# Substitutions in a minibinder against a MalT-like TPR protein

The target is a MalT-like TPR region domain-containing protein from Actinomycetes, possibly just one domain of it.

Target sequence: MLDEMQREATELFQAGEYTHALAEFSVLREIRARREGPYSLMCLCNLHDVIRCLVHLGKWEACEPLCRDLLAKYMFTHGPTDPDTVDVVGHMATTLSGLGRHTEAAELYGRTADALAAAGQHRKALVMRDAAAAALAGAPTARP

Starting binder: MREYIEEVLDLVEKYGISEEEFEKIVSRFNRMKNRYIEKFGKDGLAEDIEEIFARIFIFYLILLFKGRR

Predicted complex (target, then binder):
Amino acid sequence: MLDEMQREATELFQAGEYTHALAEFSVLREIRARREGPYSLMCLCNLHDVIRCLVHLGKWEACEPLCRDLLAKYMFTHGPTDPDTVDVVGHMATTLSGLGRHTEAAELYGRTADALAAAGQHRKALVMRDAAAAALAGAPTARP
Amino acid sequence: MREYIEEVLDLVEKYGISEEEFEKIVSRFNRMKNRYIEKFGKDGLAEDIEEIFARIFIFYLILLFKGRR
Repeated sequence: MLDEMQREATELFQAGEYTHALAEFSVLREIRARREGPYSLMCLCNLHDVIRCLVHLGKWEACEPLCRDLLAKYMFTHGPTDPDTVDVVGHMATTLSGLGRHTEAAELYGRTADALAAAGQHRKALVMRDAAAAALAGAPTARP
Repeated sequence: MREYIEEVLDLVEKYGISEEEFEKIVSRFNRMKNRYIEKFGKDGLAEDIEEIFARIFIFYLILLFKGRR
């Protein structure tokens, strides 16, 4: 039942129909939150899908609180180095940069790099450190 | 449900949503809603689905049209 609707929403996303996919994923997320709980894997997956849509649509103000919510939940359920957690870090950093909050994006990448390095995942940590540097390089030049 | 309708009408006026735009979005949401009601048409579940769709519809209008001008 929900698997069929998930497949249809995914097909819309893959076709670039992000506004339509967003509506489908948002409904699926709410149904799963009510039936399985807000921390269930499928509810979190749908929140992740909603975030992917919002990033593609450039809706940064709507995206930021959802990224914050999902990242907090993934930290409890998956931990700081899980691939899903790191993916949301990327979405949140992209969102922060879209809002002009480049230093915050770099700090987020830096903390993620530290966690990856502490877990022995040094190549992934370097990728995050490079992302932090890139976020700062994208910051607008301030005039004195 | 009627309070959701009033909020939707306020948004349509606030954002200048054309009748054509509104009808396309409503039609899409009604088709989605009917699929979910068909799949989850247990006692009490249909009412949950109506509320979910009403809330998501309002969010969707705000997302699409806020700042468009």

All structures and binding effects here are computed, and would need confirming by experiment.

## R to Y at position 35 and K to R at position 39

Binder R35 formed salt bridges with target E8 and E24, and binder K39 with target E4. Both touched target M5, and K39 also reached M1. Introduced together, the substitutions were a major setback for predicted binding. No reliable bound structure emerged, and neither can be blamed individually.

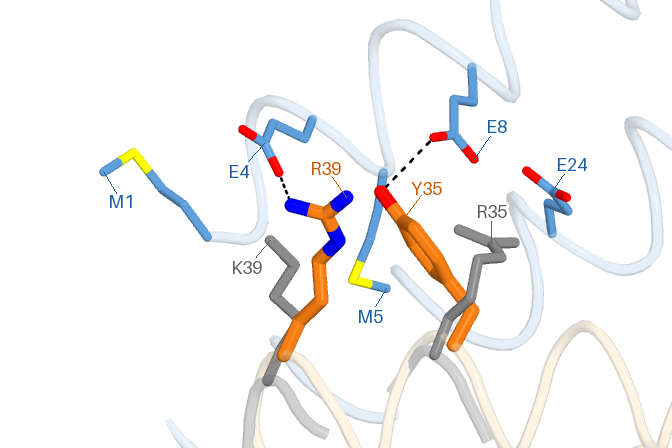
R to Y at position 35 and K to R at position 39 near target M1, E4, M5, E8 and E24, with old side chains gray, new ones orange and target residues blue. Each close-up shows one of several predicted models, with close polar atoms joined by dashes; the text goes by what most predictions agree on, which may be fewer bonds.

## L to I at position 64

Binder L64 only grazed target T19 and K59. Changing it to I had essentially no effect on predicted binding. I64 settled against T19, while binder Y60 lost target A23 and binder L63 lost target L22, so the gain and losses may have cancelled. The starting binder remained the template.

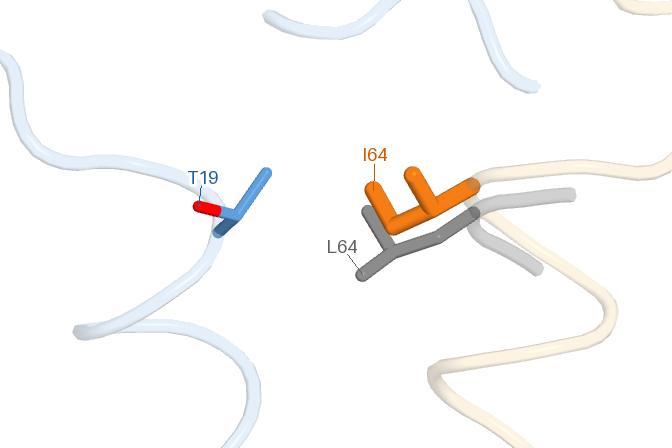
L to I at position 64, beside target T19.

## Y to K at position 60

Binder Y60 lay against target T19 and A23 and hydrogen-bonded to the T19 backbone. With K in its place, much of the predicted affinity was lost. The variant could not be placed convincingly on the target. A flexible, charged chain is probably a poor substitute for a ring over these small, uncharged residues.

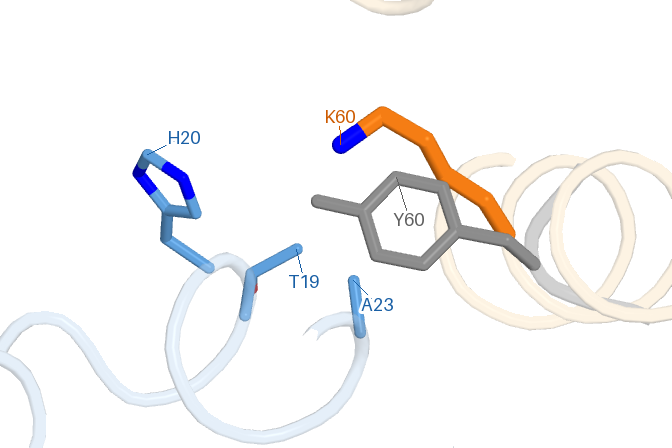
Y to K at position 60, with target T19, H20 and A23.

## Y to P at position 36 and L to S at position 45

Binder Y36 covered target M5, V27, L28 and I31 and hydrogen-bonded to E24, whereas binder L45 hardly reached target R35. Both were replaced, and the predicted outcome was a steep decline, with no dependable binding arrangement. Proline removes the ring and tends to break helices, making it the likelier culprit, although S45 may have contributed.

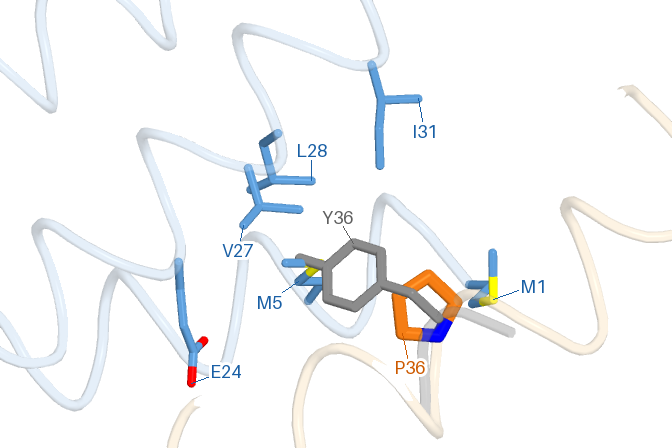
Y to P at position 36, with target M1, M5, E24, V27, L28 and I31.

## M to H at position 32

Binder M32 rested on target A23 and E24. Introduced here, H was a severe setback for predicted binding. The position of the binder became uncertain, perhaps because a rigid, polar ring could not fit where pliable, nonpolar methionine had.

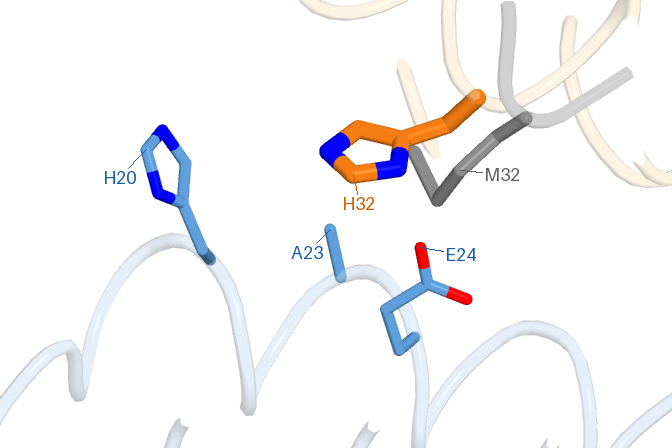
M to H at position 32, with target H20, A23 and E24.

## R to Y at position 28

Binder R28 leaned on target H20. Substituting Y greatly improved predicted binding. Y28 kept that contact and added a hydrogen bond to target E24. Meanwhile, binder R35 and Y36 lost their polar interactions with E24, and Y36 lost target L28. A ring that can lie against histidine while offering a hydroxyl to glutamate apparently outweighed those losses. This variant became the template.

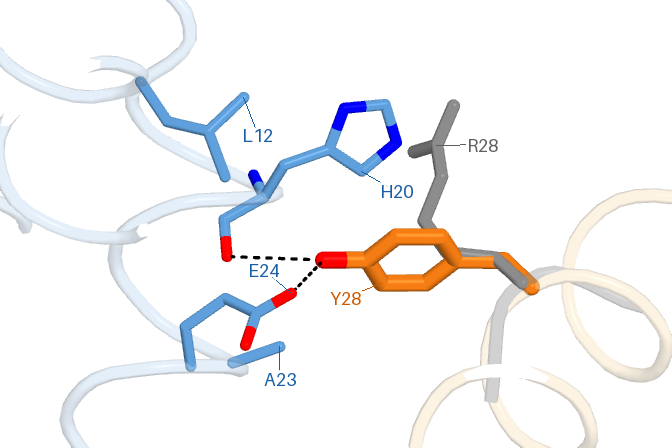
R to Y at position 28, with target L12, H20, A23 and E24.

## F to Y at position 59

Binder F59 sat against target L22. As a result of the change to Y, predicted affinity fell. Y59 no longer rested on L22 and only brushed target S26, L54 and A62. The added hydroxyl may have been awkward to accommodate on this largely nonpolar patch.

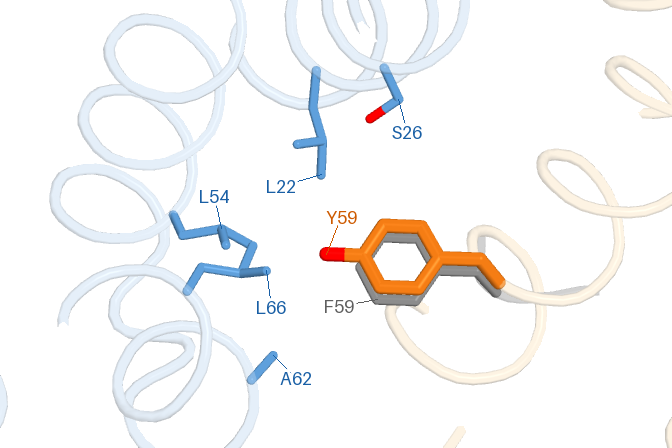
F to Y at position 59, with target L22, S26, L54, A62 and L66.

## Y to N at position 15 and R to D at position 55

Binder Y15, in the first helix, had no lasting target contact. Binder R55 formed a salt bridge with target E30, despite lying near the positive target R34. With both substituted, the predicted outcome was a sharp decline.

Neither new residue held a target contact, and the hydrogen bond to target E24 passed from binder Y28 to Y36. Putting a negative charge near E30 is a plausible cause, but N15 could also have disturbed the binder's fold.

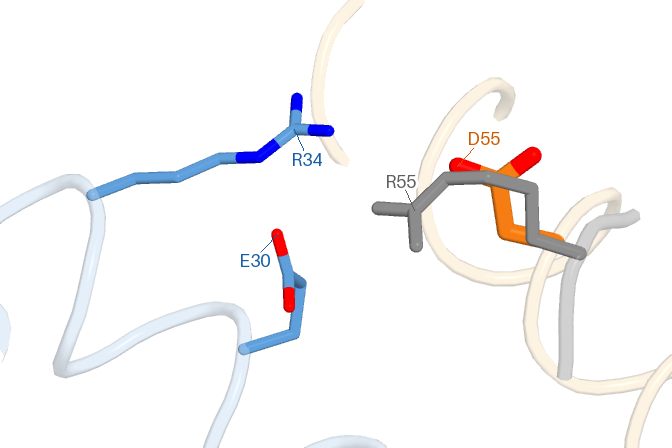
R to D at position 55, with target E30 and R34.

## Y to R at position 28 and F to L at position 57

Binder Y28 touched target H20 and hydrogen-bonded to E24, while binder F57 had no consistent target contact. Introduced into the template, this pair was a large setback for predicted binding. R28 retained H20 but lacked the hydrogen bond, and L57 also stayed off the target. Undoing the earlier gain at 28 could explain the drop, leaving the effect of L57 unknown.

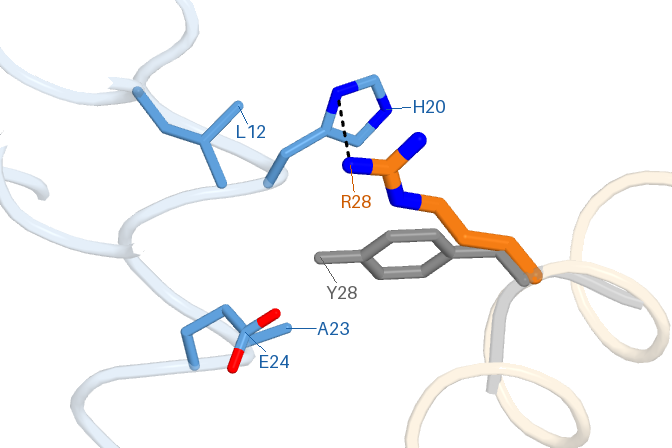
Y to R at position 28, with target L12, H20, A23 and E24.

## Y to R at position 60

In this template, binder Y60 still contacted target T19 and A23. Substituting R greatly weakened predicted binding, and no credible complex was obtained. Together with the lysine variant, this suggested that the site tolerates long, positive side chains poorly.

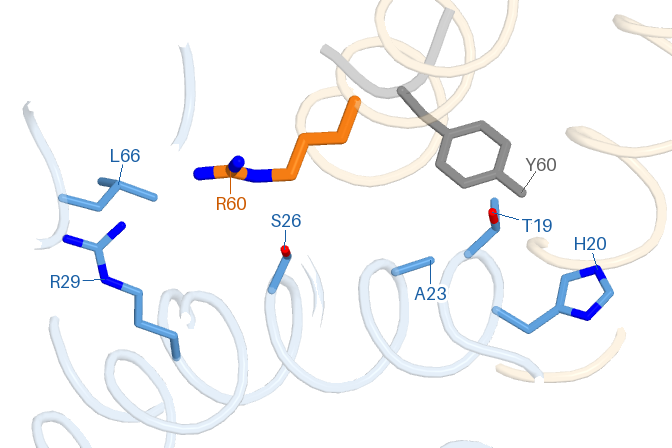
Y to R at position 60, with target T19, H20, A23, S26, R29 and L66.

## L to D at position 63

Binder L63 nestled against target L22, L54 and K59, with a backbone hydrogen bond to K59. As a result of the change to D, a great deal of predicted affinity was lost. D63 touched only K59, without the hydrogen bond, and contacts shifted elsewhere along the interface. A nearby lysine apparently could not compensate for placing a carboxylate beside two leucines.

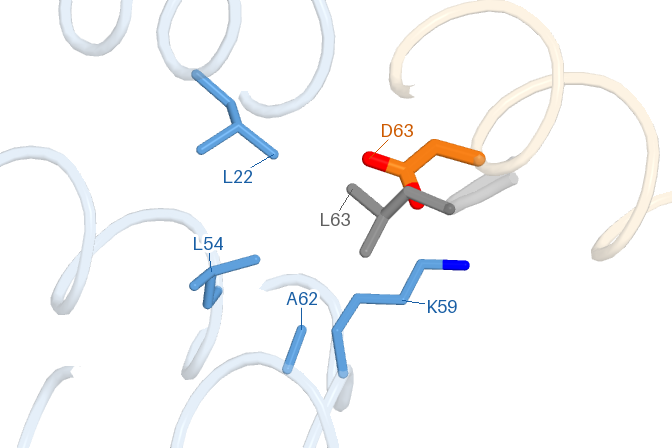
L to D at position 63, with target L22, L54, K59 and A62.

## D to P at position 48

Binder D48, in the third helix, lay against target R34 and formed a salt bridge with it. It was changed to P, and the predicted outcome was a large decline. P48 made no sustained target contact. Binder M32 and E47 gained contacts, but binder R35, Y36 and I52 lost theirs with target M5, V27 and I31, respectively. Proline probably cost both the charge pairing and some local helix geometry.

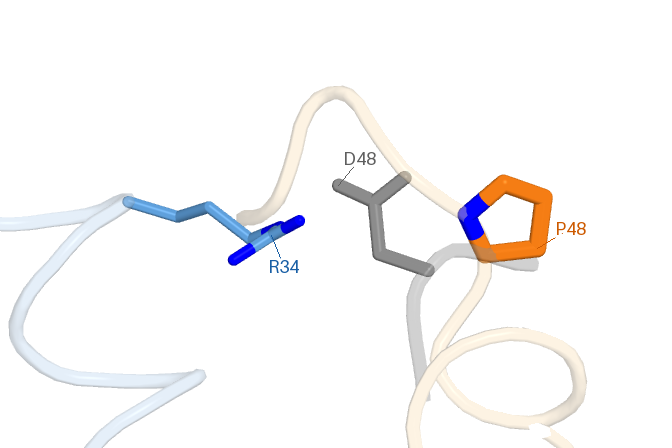
D to P at position 48, beside target R34.

## E to K at position 51 and I to M at position 56

Binder E51 formed another salt bridge with target R34, and binder I56 sat on target S26 and V27. Introduced together, the substitutions were a major setback for predicted binding, leaving no trustworthy bound model. K51 would be expected to repel R34, and M56 might fit less snugly, but their effects were not separated.

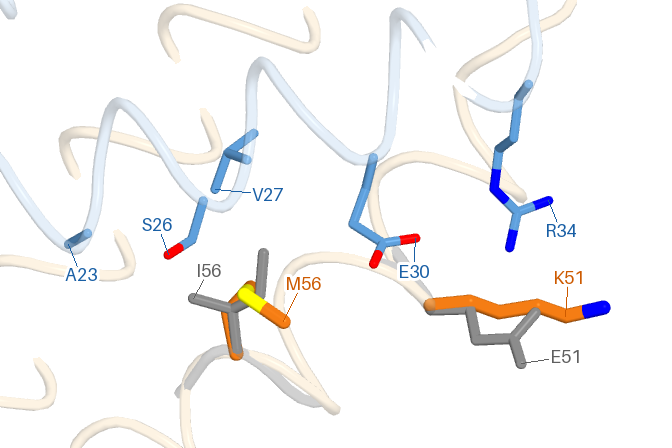
E to K at position 51 and I to M at position 56, with target A23, S26, V27, E30 and R34.

## R to N at position 35

In this template, binder R35 paired with target E4 and E8 and touched M5. Substituting N weakened predicted binding. N35 only skimmed M5 and E8. The lost salt bridges may have mattered, as may asparagine's poor fit within helices.

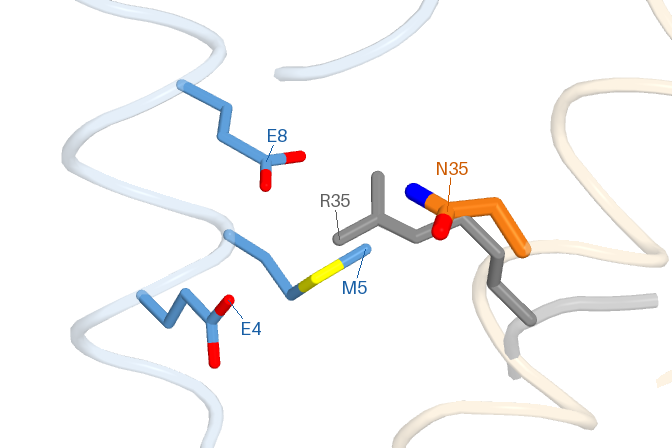
R to N at position 35, with target E4, M5 and E8.

## L to V at position 63

Binder L63 contacted target L22, L54 and K59, including the backbone hydrogen bond to K59. As a result of the change to V, predicted affinity was gained. V63 preserved all those interactions, and binder M32 additionally reached target V27. A smaller nonpolar residue may have let the binder seat better, though the contacts do not establish that. This variant became the template.

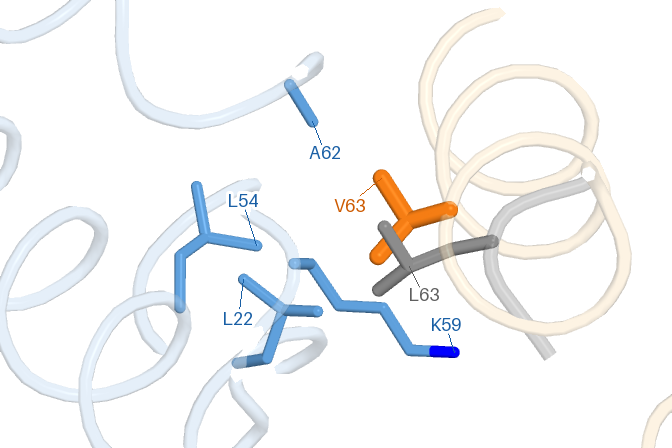
L to V at position 63, with target L22, L54, K59 and A62.

## D to E at position 48 and Y to H at position 60

Binder D48 paired with target R34, and binder Y60 covered target T19 and A23. Both were changed, and the predicted outcome was an improvement.

E48 formed salt bridges with both target R34 and R35, plausibly through its longer reach. H60 kept a ring on T19 and A23 and added target L22. Elsewhere, binder M32 regained target A23 and binder R35 regained its salt bridge with target E24, while binder V63 lost L22 and its backbone hydrogen bond. Neither substitution was tested alone, so the credit belongs to the pair, which was carried into the template.

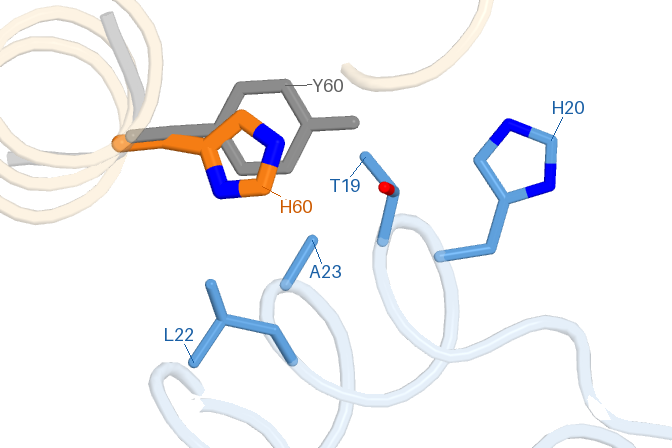
Y to H at position 60, with target T19, H20, L22 and A23.

## R to A at position 35 and I to V at position 52

Binder R35 formed salt bridges with target E8 and E24, and binder I52 rested on target E30, I31 and R34. Introduced together, the substitutions were roughly neutral for predicted binding, and the template was unchanged.

A35 scarcely touched target M5, while V52 kept the contacts of I52. Binder E48 still touched target R34 but lost that salt bridge, and binder F59 picked up target S26. The salt bridges at 35 thus seemed dispensable in this setting. Alanine may suit the helix better than asparagine did, or V52 may have offset a loss.

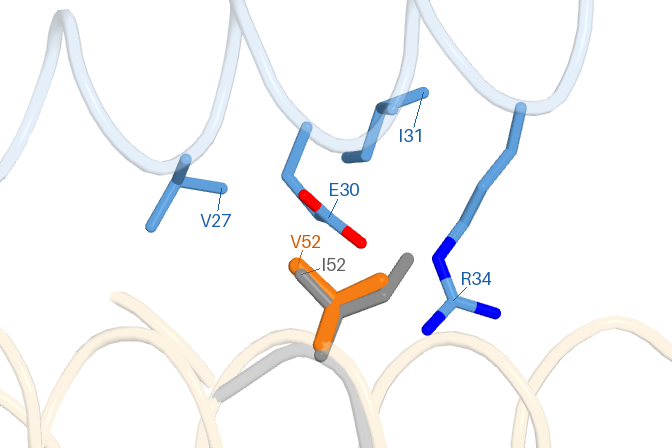
I to V at position 52, with target V27, E30, I31 and R34.

## What this target wants from a binder

The best design carried R to Y at position 28, D to E at position 48, Y to H at position 60 and L to V at position 63. It was predicted to bind far better than the start, with a confidently modelled interface.

Final binder: MREYIEEVLDLVEKYGISEEEFEKIVSYFNRMKNRYIEKFGKDGLAEEIEEIFARIFIFHLIVLFKGRR

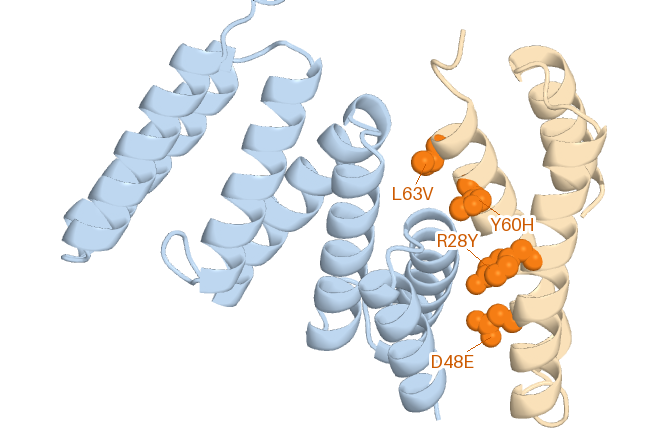
The final complex, with the target pale blue, the binder pale orange and side chains that differ from the start as orange spheres.

The predictions favored a largely nonpolar face across the binder's second and third helices. Binder F29, M32, Y36, F40, I52, F53 and I56 covered a target surface including M1, L2, M5, A23, V27 and I31, though of these only M32 was varied alone. The clearest single gain was Y at binder position 28, against target H20 and E24. Near target T19, L22 and L54, the models favored a Y or H ring at binder position 60, F over Y at 59 and a small hydrophobic residue at 63.

Around that face, the favored charges complemented the target: acidic binder residues at 48 and 51 for target R34 and R35, binder R55 for target E30 and binder K39 for target E4. Support at 39, 51 and 55 came only from contacts and paired substitutions, and binder R35 appeared replaceable in at least one setting.

The predictions argued against H at binder position 32, N at 35, P at 48, K or R at 60 and D at 63. Less directly, they also disfavored P at 36 and charge reversals at 51 and 55.